User: How does a small helical binder grip a mostly helical surface where greasy side chains lie among charged and polar ones? The target is a peptidase M1 leukotriene A4 hydrolase/aminopeptidase C-terminal domain-containing protein from flowering plants (Mesangiospermae).

Target sequence: MQVTALDERYKLSESRDYEVKVAFLQLAIPTGCKCYFNEVEKCLKQVGRMKYLRPLYSSLAKCSSEEKMLAQRIFSEAQEFYHPIARSVAESILSKHS

Starting binder: SRRRRELEKKIDRLFPKLFKLLDALQKIQEKEDDGDTEEVIKKLKKQIKKALRELAKFVQELLQN

The two are predicted to dock like this:
């Protein structure tokens, strides 16, 4: 799969530039590669900024029931740590695609 | 369908562009730190982020069709 080959060569999933890392993970999710689920969870629990939460939650919510369930679990565990506006946006995304 | 073929074509064009950008970034970062390369690195990262986001958009839309 092109996404894993790209990551093996360039290490985008390990980038210290979170804009690069999140953009990569946003792409990796819809390709169906489950190998990035742990890294997605780490990002959603380490960052509270809407510009990172929105693309990752949105990407998960639009996929299959497995990705939707993952997003809902991560949100239930992390929501108390999010800024209220960011929490509301993430909740809205998950509700819209449930 | 016509829309599906258009998306596949856009994805097929964009992946090689992304590989070229990433290869260029890797090569300039290997030359190690001088002030002249920092602006080039910043511009390359901006283009890479744009390509990744466009790819994500096209792949997501493809799955909806």
């Amino acid at each position: 799969m092109q996404v894993t080959a790209l990551d093996e060569r360039y290490k985008l999933s390990e980038s210290r530039d979170y804009e690069v890392k999140v953009a990569f993970l946003q792409l990796a999710i819809p390709t169906g590669c489950k190998c990035y689920f742990n890294e997605v969870e780490k990002c959603l629990k380490q960052v509270g900024r809407m510009k990172y939460l929105r693309p990752l939650y949105s990407s998960l919510a639009k996929c299959s029931s497995e990705e939707k369930m993952l997003a809902q679990r991560i949100f239930s565990e992390a929501q108390e740590f999010y800024h209220p506006i960011a929490r509301s946006v993430a909740e809205s995304i998950l509700s819209k695609h449930s | 369908s016509r829309r599906r073929r258009e998306l596949e074509k856009k994805i097929d064009r964009l992946f090689p562009k992304l590989f070229k950008l990433l290869d260029a970034l890797q090569k300039i970062q290997e030359k190690e730190d001088d002030g002249d390369t920092e602006e080039v690195i910043k511009k390359l990262k901006k283009q890479i982020k744009k390509a990744l986001r466009e790819l994500a958009k096209f792949v997501q839309e493809l799955l909806q069709n």

Model: This 65-residue minibinder lays two helices against the site. Every structure and binding effect here is computed, and none is measured. Each variant makes a swap in the binder and is compared with the template, the best design so far.

User: Binder L22, on the first helix, rests against target L6, Y10 and L12. L22→I would impair recognition. True?

Model: True, predicted recognition is greatly impaired. Isoleucine touches the same residues, so the contacts don't explain it. Its branch beside the backbone may fit poorly.

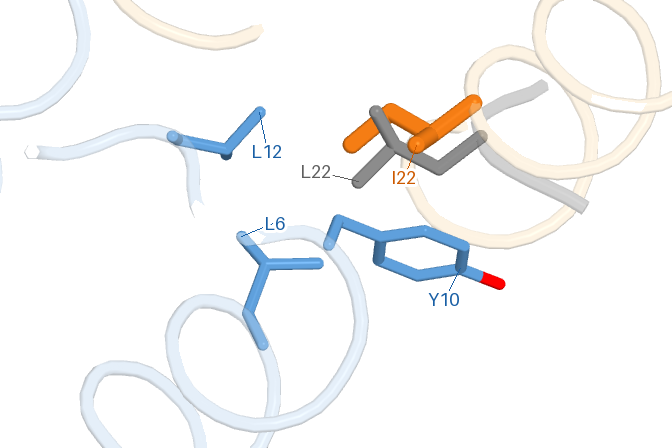
L22→I, with the old side chain gray, the new one orange, and target L6, Y10 and L12 blue. Only one of the repeated predictions is pictured each time, with dashes for its possible hydrogen bonds; a bond that most other predictions lack is treated as absent in the text.

User: Binder L55, on the second helix, leans on target L27. Describe the binding consequence of L55→M.

Model: None, as predicted. Methionine still meets L27, probably because it is similarly sized and nonpolar. The template keeps leucine.

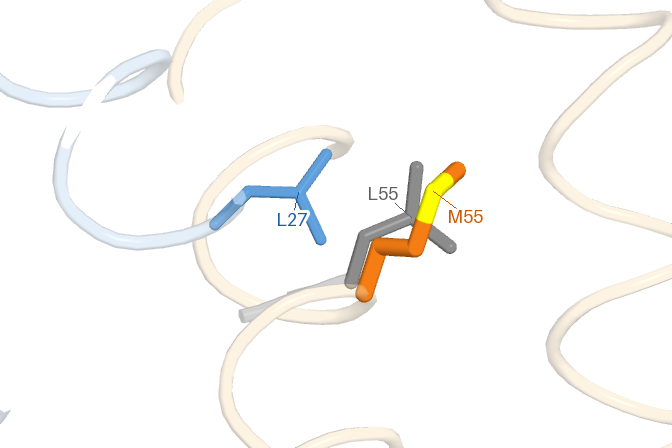
L55→M beside target L27.

User: Binder L52, also on the second helix, nestles against target L12, A23 and F24. Is L52→N bad news for binding?

Model: Yes, very bad news in the prediction. Asparagine touches target A23 and L27 and hydrogen-bonds to the A23 backbone, but leaves L12 and F24. Binder K49 and A56 also lose packing. A small polar amide is probably poor cover for this greasy patch.

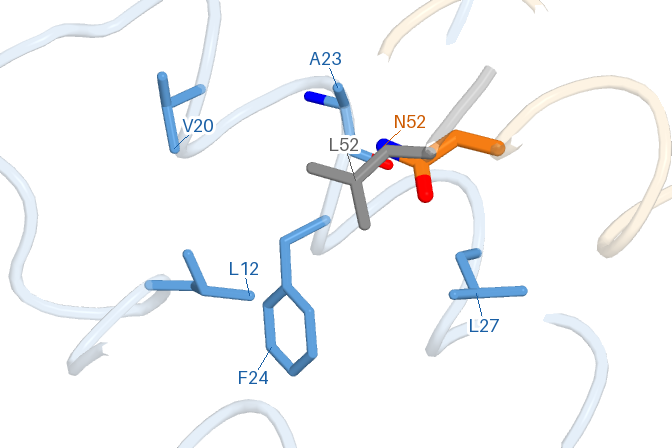
L52→N among target L12, V20, A23, F24 and L27.

User: Binder K49 lies along target E19 and V20, forming a salt bridge with E19. Any binding penalty from K49→H?

Model: Yes, a large predicted penalty. Histidine only grazes target E19 and A23. Shorter and mostly uncharged, it seems unable to replace lysine's reach and charge.

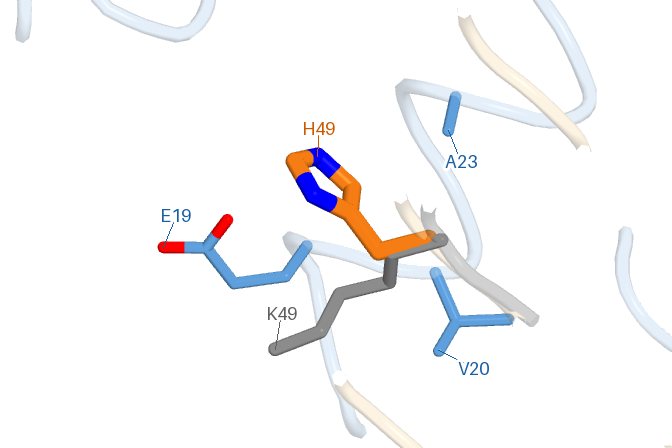
K49→H near target E19, V20 and A23.

User: Back at binder L55, against target L27: L55→F would impair recognition. True?

Model: True, predicted recognition falls sharply, and no reliable pose emerges. Since methionine is tolerated, the rigid ring may be too bulky.

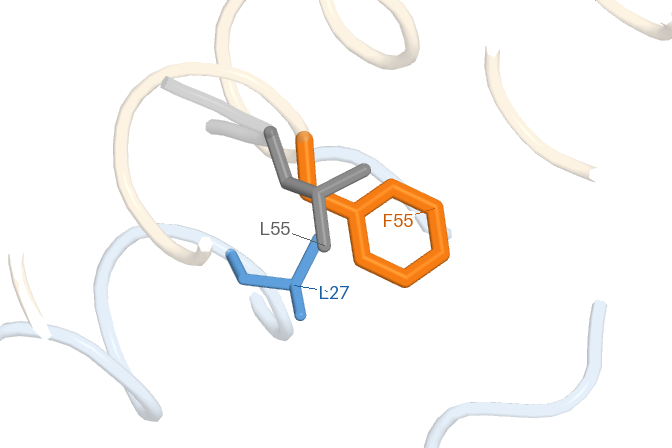
L55→F beside target L27.

User: Binder L52 still meets target L12, A23 and F24. Sum up the effect of L52→V.

Model: A steep predicted decline, with no trustworthy placement of the binder. Valine is nonpolar but perhaps too short, and its early branch suits helices less well.

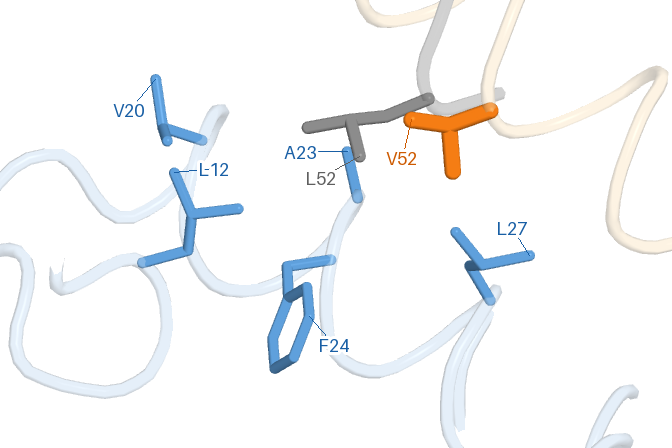
L52→V among target L12, V20, A23, F24 and L27.

User: Is L52→I, at that same patch, bad news?

Model: Yes, computed binding is far worse. Isoleucine touches target A23 and L27 but misses L12 and F24. It has leucine's volume, which suggests that shape matters.

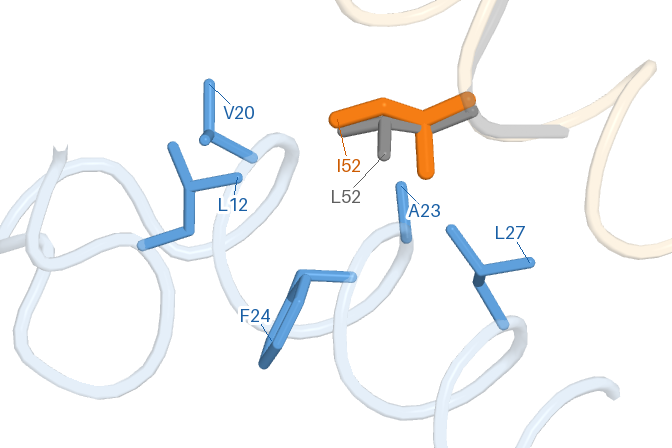
L52→I among target L12, V20, A23, F24 and L27.

User: Any penalty from L52→R, again replacing the leucine against target L12, A23 and F24?

Model: Yes, a heavy predicted penalty, and the pose is uncertain. Burying arginine's charge among nonpolar groups is probably costly.

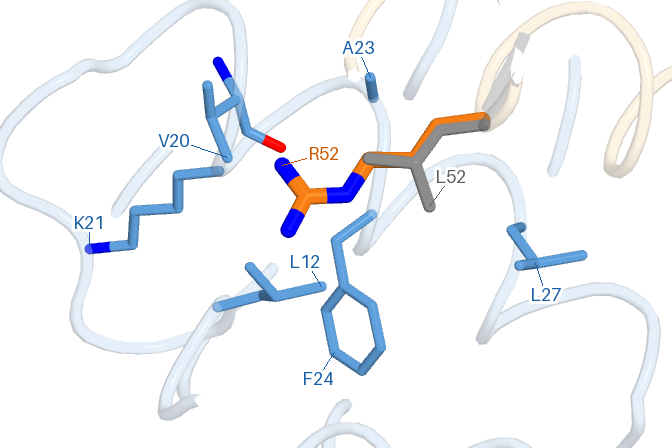
L52→R laid onto the earlier design's pose, with target L12, V20, K21, A23, F24 and L27.

User: L52→K, facing those same residues, would impair recognition. True?

Model: True, the predicted loss is large, again without a dependable pose. Lysine is slender and flexible, but its charged tip likely meets the same problem.

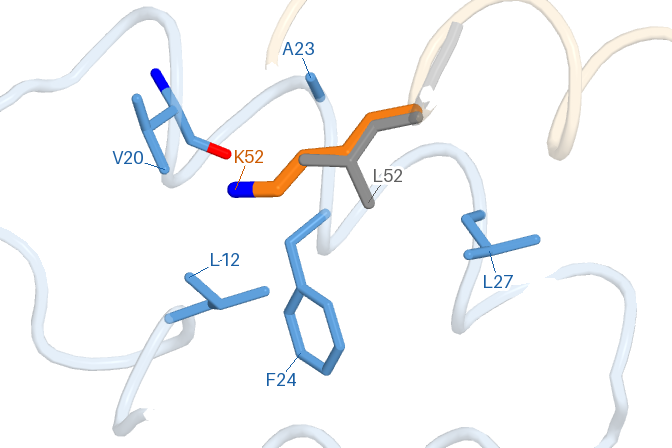
L52→K laid onto the earlier design's pose, with target L12, V20, A23, F24 and L27.

User: Binder Q60, late in the second helix, touches target P30 and K62 and hydrogen-bonds to S59. Describe the consequence of Q60→N briefly.

Model: A large predicted decline. Asparagine retains only the P30 contact. One carbon shorter, it apparently cannot carry its amide far enough.

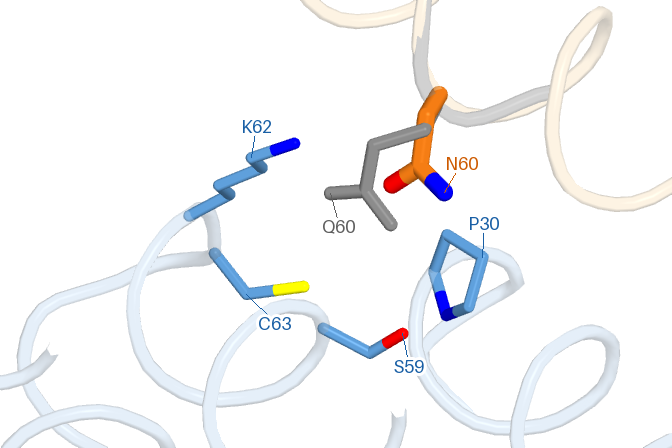
Q60→N near target P30, S59, K62 and C63.

User: Binder R53, on the second helix, just brushes target E19, A23 and Q26. Is R53→N bad news?

Model: No, neither good nor bad in the prediction. Asparagine gains a hydrogen bond to target Q26, but at this edge it may merely replace one with water. Arginine stays.

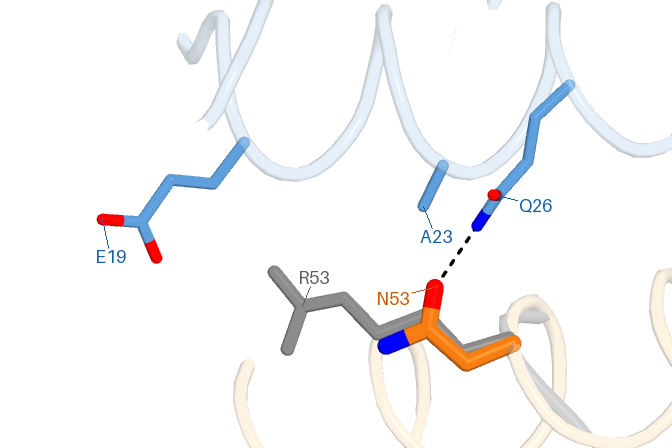
R53→N near target E19, A23 and Q26.

User: The binder's own Q26, on the first helix, skims target R9 and Y10. Any penalty from Q26→M?

Model: None is predicted, and no bonus either. Methionine settles against Y10, though the contact is perhaps too peripheral to matter. Glutamine stays.

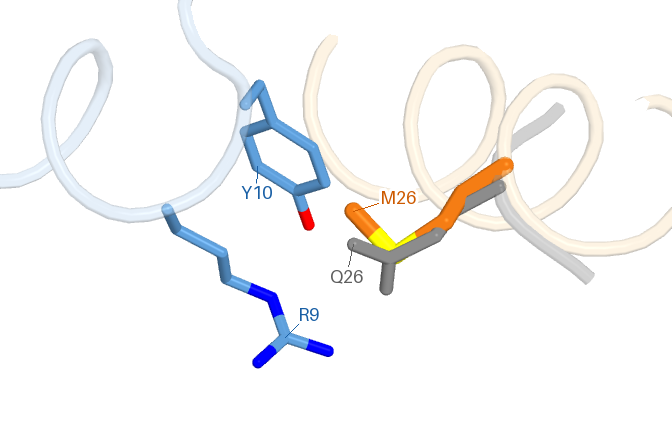
Binder Q26→M near target R9 and Y10.

User: Binder L18, on the first helix, meets target L6. L18→K would impair recognition. True?

Model: True, predicted recognition is much poorer, and no convincing complex forms. Lysine presumably puts charge where L6 needs a nonpolar partner.

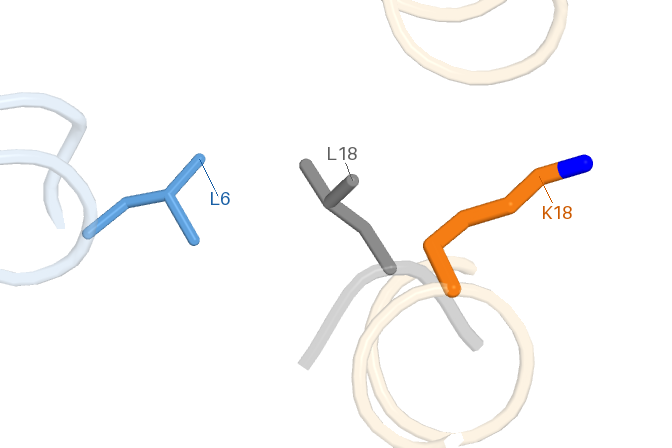
L18→K beside target L6.

User: Return to binder Q60, against target P30, S59 and K62. Sum up Q60→K.

Model: A major predicted decline. Lysine touches P30 and S59 and preserves the S59 hydrogen bond, so that bond alone is not enough. Like asparagine, it loses the contact with target K62, and here like charges may also repel.

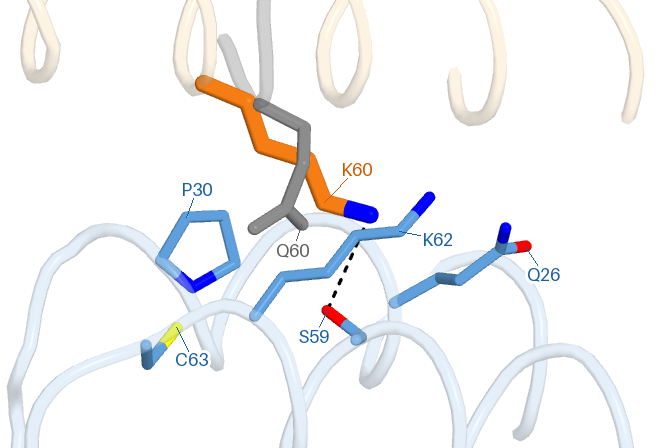
Q60→K near target Q26, P30, S59, K62 and C63.

User: Binder L52 remains against target L12, A23 and F24. Is L52→M bad news?

Model: No, it's good news: predicted binding improves, and this becomes the template. Methionine leaves target L12 but holds A23 and F24, adds L27, and forms a backbone hydrogen bond with target Q26. Binder F19 gains contact with target A5 and a backbone hydrogen bond with Y10, binder K49 trades target V20 for A23, and binder L22 leaves target L6. A long, unbranched, uncharged chain probably follows this patch better than the alternatives do.

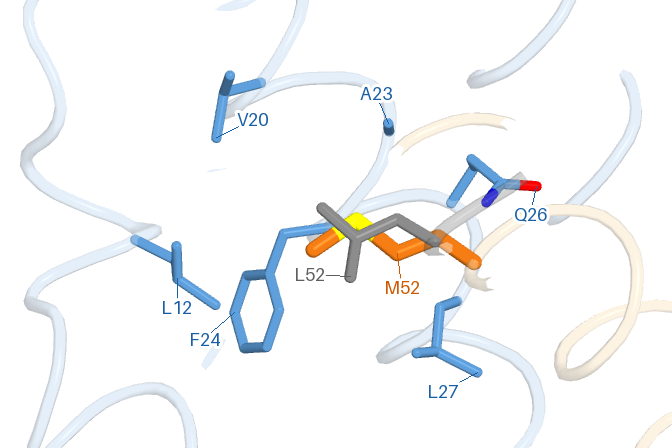
L52→M among target L12, V20, A23, F24, Q26 and L27.

User: In this template, binder L22 touches target Y10 and L12. Any penalty from L22→E?

Model: Yes, a severe predicted penalty, with no credible pose. A carboxylate is probably hard to bury beside these largely nonpolar side chains.

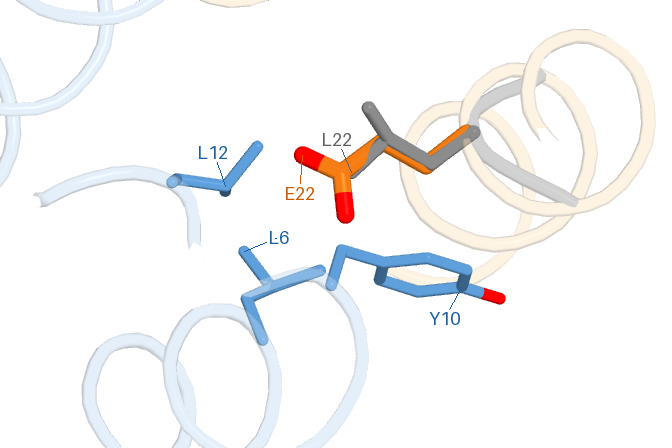
L22→E laid onto the earlier design's pose, with target L6, Y10 and L12.

User: L22→A, at the same spot against target Y10 and L12, would impair recognition. True?

Model: Not true; predicted recognition improves, and the template now carries this swap too. Alanine touches only Y10, but its neighbors rearrange. Binder D23 hydrogen-bonds to target Y10, and binder Q26 to the backbone of target R9. Binder F15 trades target L6 for L27, while binder F19 gives up its Y10 contacts. A small, helix-friendly side chain may let the first helix settle in a way that isoleucine and glutamate cannot.

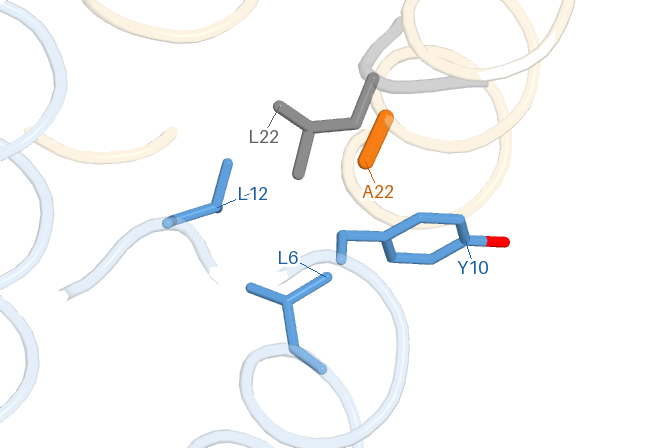
L22→A near target L6, Y10 and L12.

User: Binder F19, on the first helix, now rests on target A5 and L6. Describe the consequence of F19→V.

Model: None, by prediction. Valine hardly reaches target L6 and Y10. However, binder I11 and F15 pick up target M1, and F15 regains L6 while leaving V3 and L27. That shift may offset the missing ring. The template keeps phenylalanine.

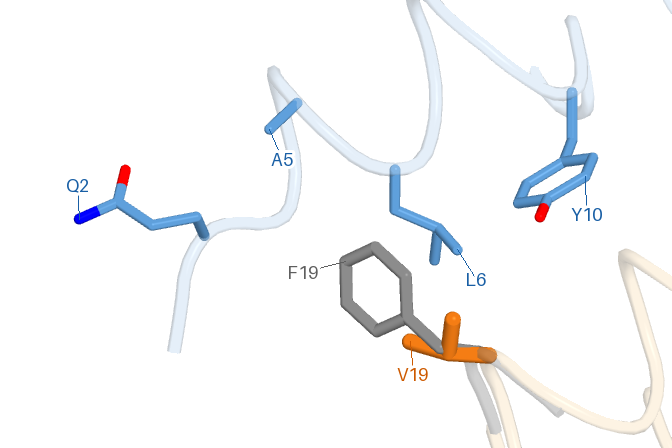
F19→V near target Q2, A5, L6 and Y10.

User: Which design comes out best overall?

Model: The one carrying L52→M + L22→A. It is predicted to bind far better than the start, and its modelled interface is confident.

Final binder: SRRRRELEKKIDRLFPKLFKLADALQKIQEKEDDGDTEEVIKKLKKQIKKAMRELAKFVQELLQN

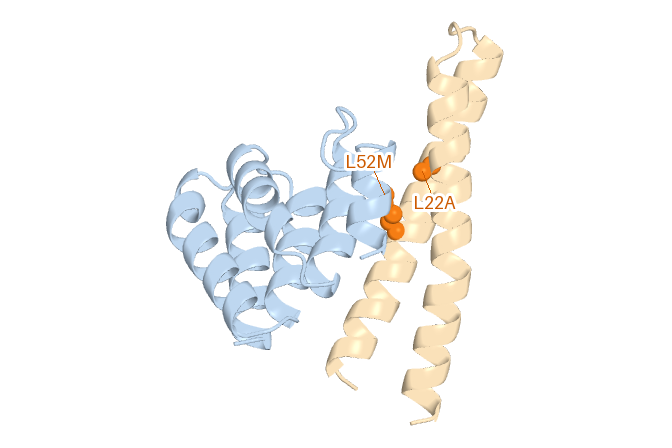
The whole final complex, with the target pale blue, the binder pale orange, and the side chains that differ from the start as orange spheres.

User: So what does this target want from a binder?

Model: The predictions favor a nonpolar center with well-placed polar edges. On the binder's second helix, they prefer methionine at 52, against target A23, F24 and L27, and leucine or methionine at 55. Lysine at 49 pairs with target E19, and glutamine at 60 reaches target P30 and K62. Binder K45 bridges to target D17, and binder A56, V59 and L63 extend the packing across target L27 and P30, though no variant tests them.

On the first helix, the predictions favor leucine at 18, against target L6, and alanine at 22, against target Y10, with binder D23 and Q26 hydrogen-bonding nearby. Binder positions 19, 26 and 53 each tolerate the swap tried there, without gain.

They disfavor the charged swaps tried at binder positions 18, 22, 52 and 60, early branching at 22 and 52, asparagine at 52 and 60, histidine at 49, and a bulky ring at 55.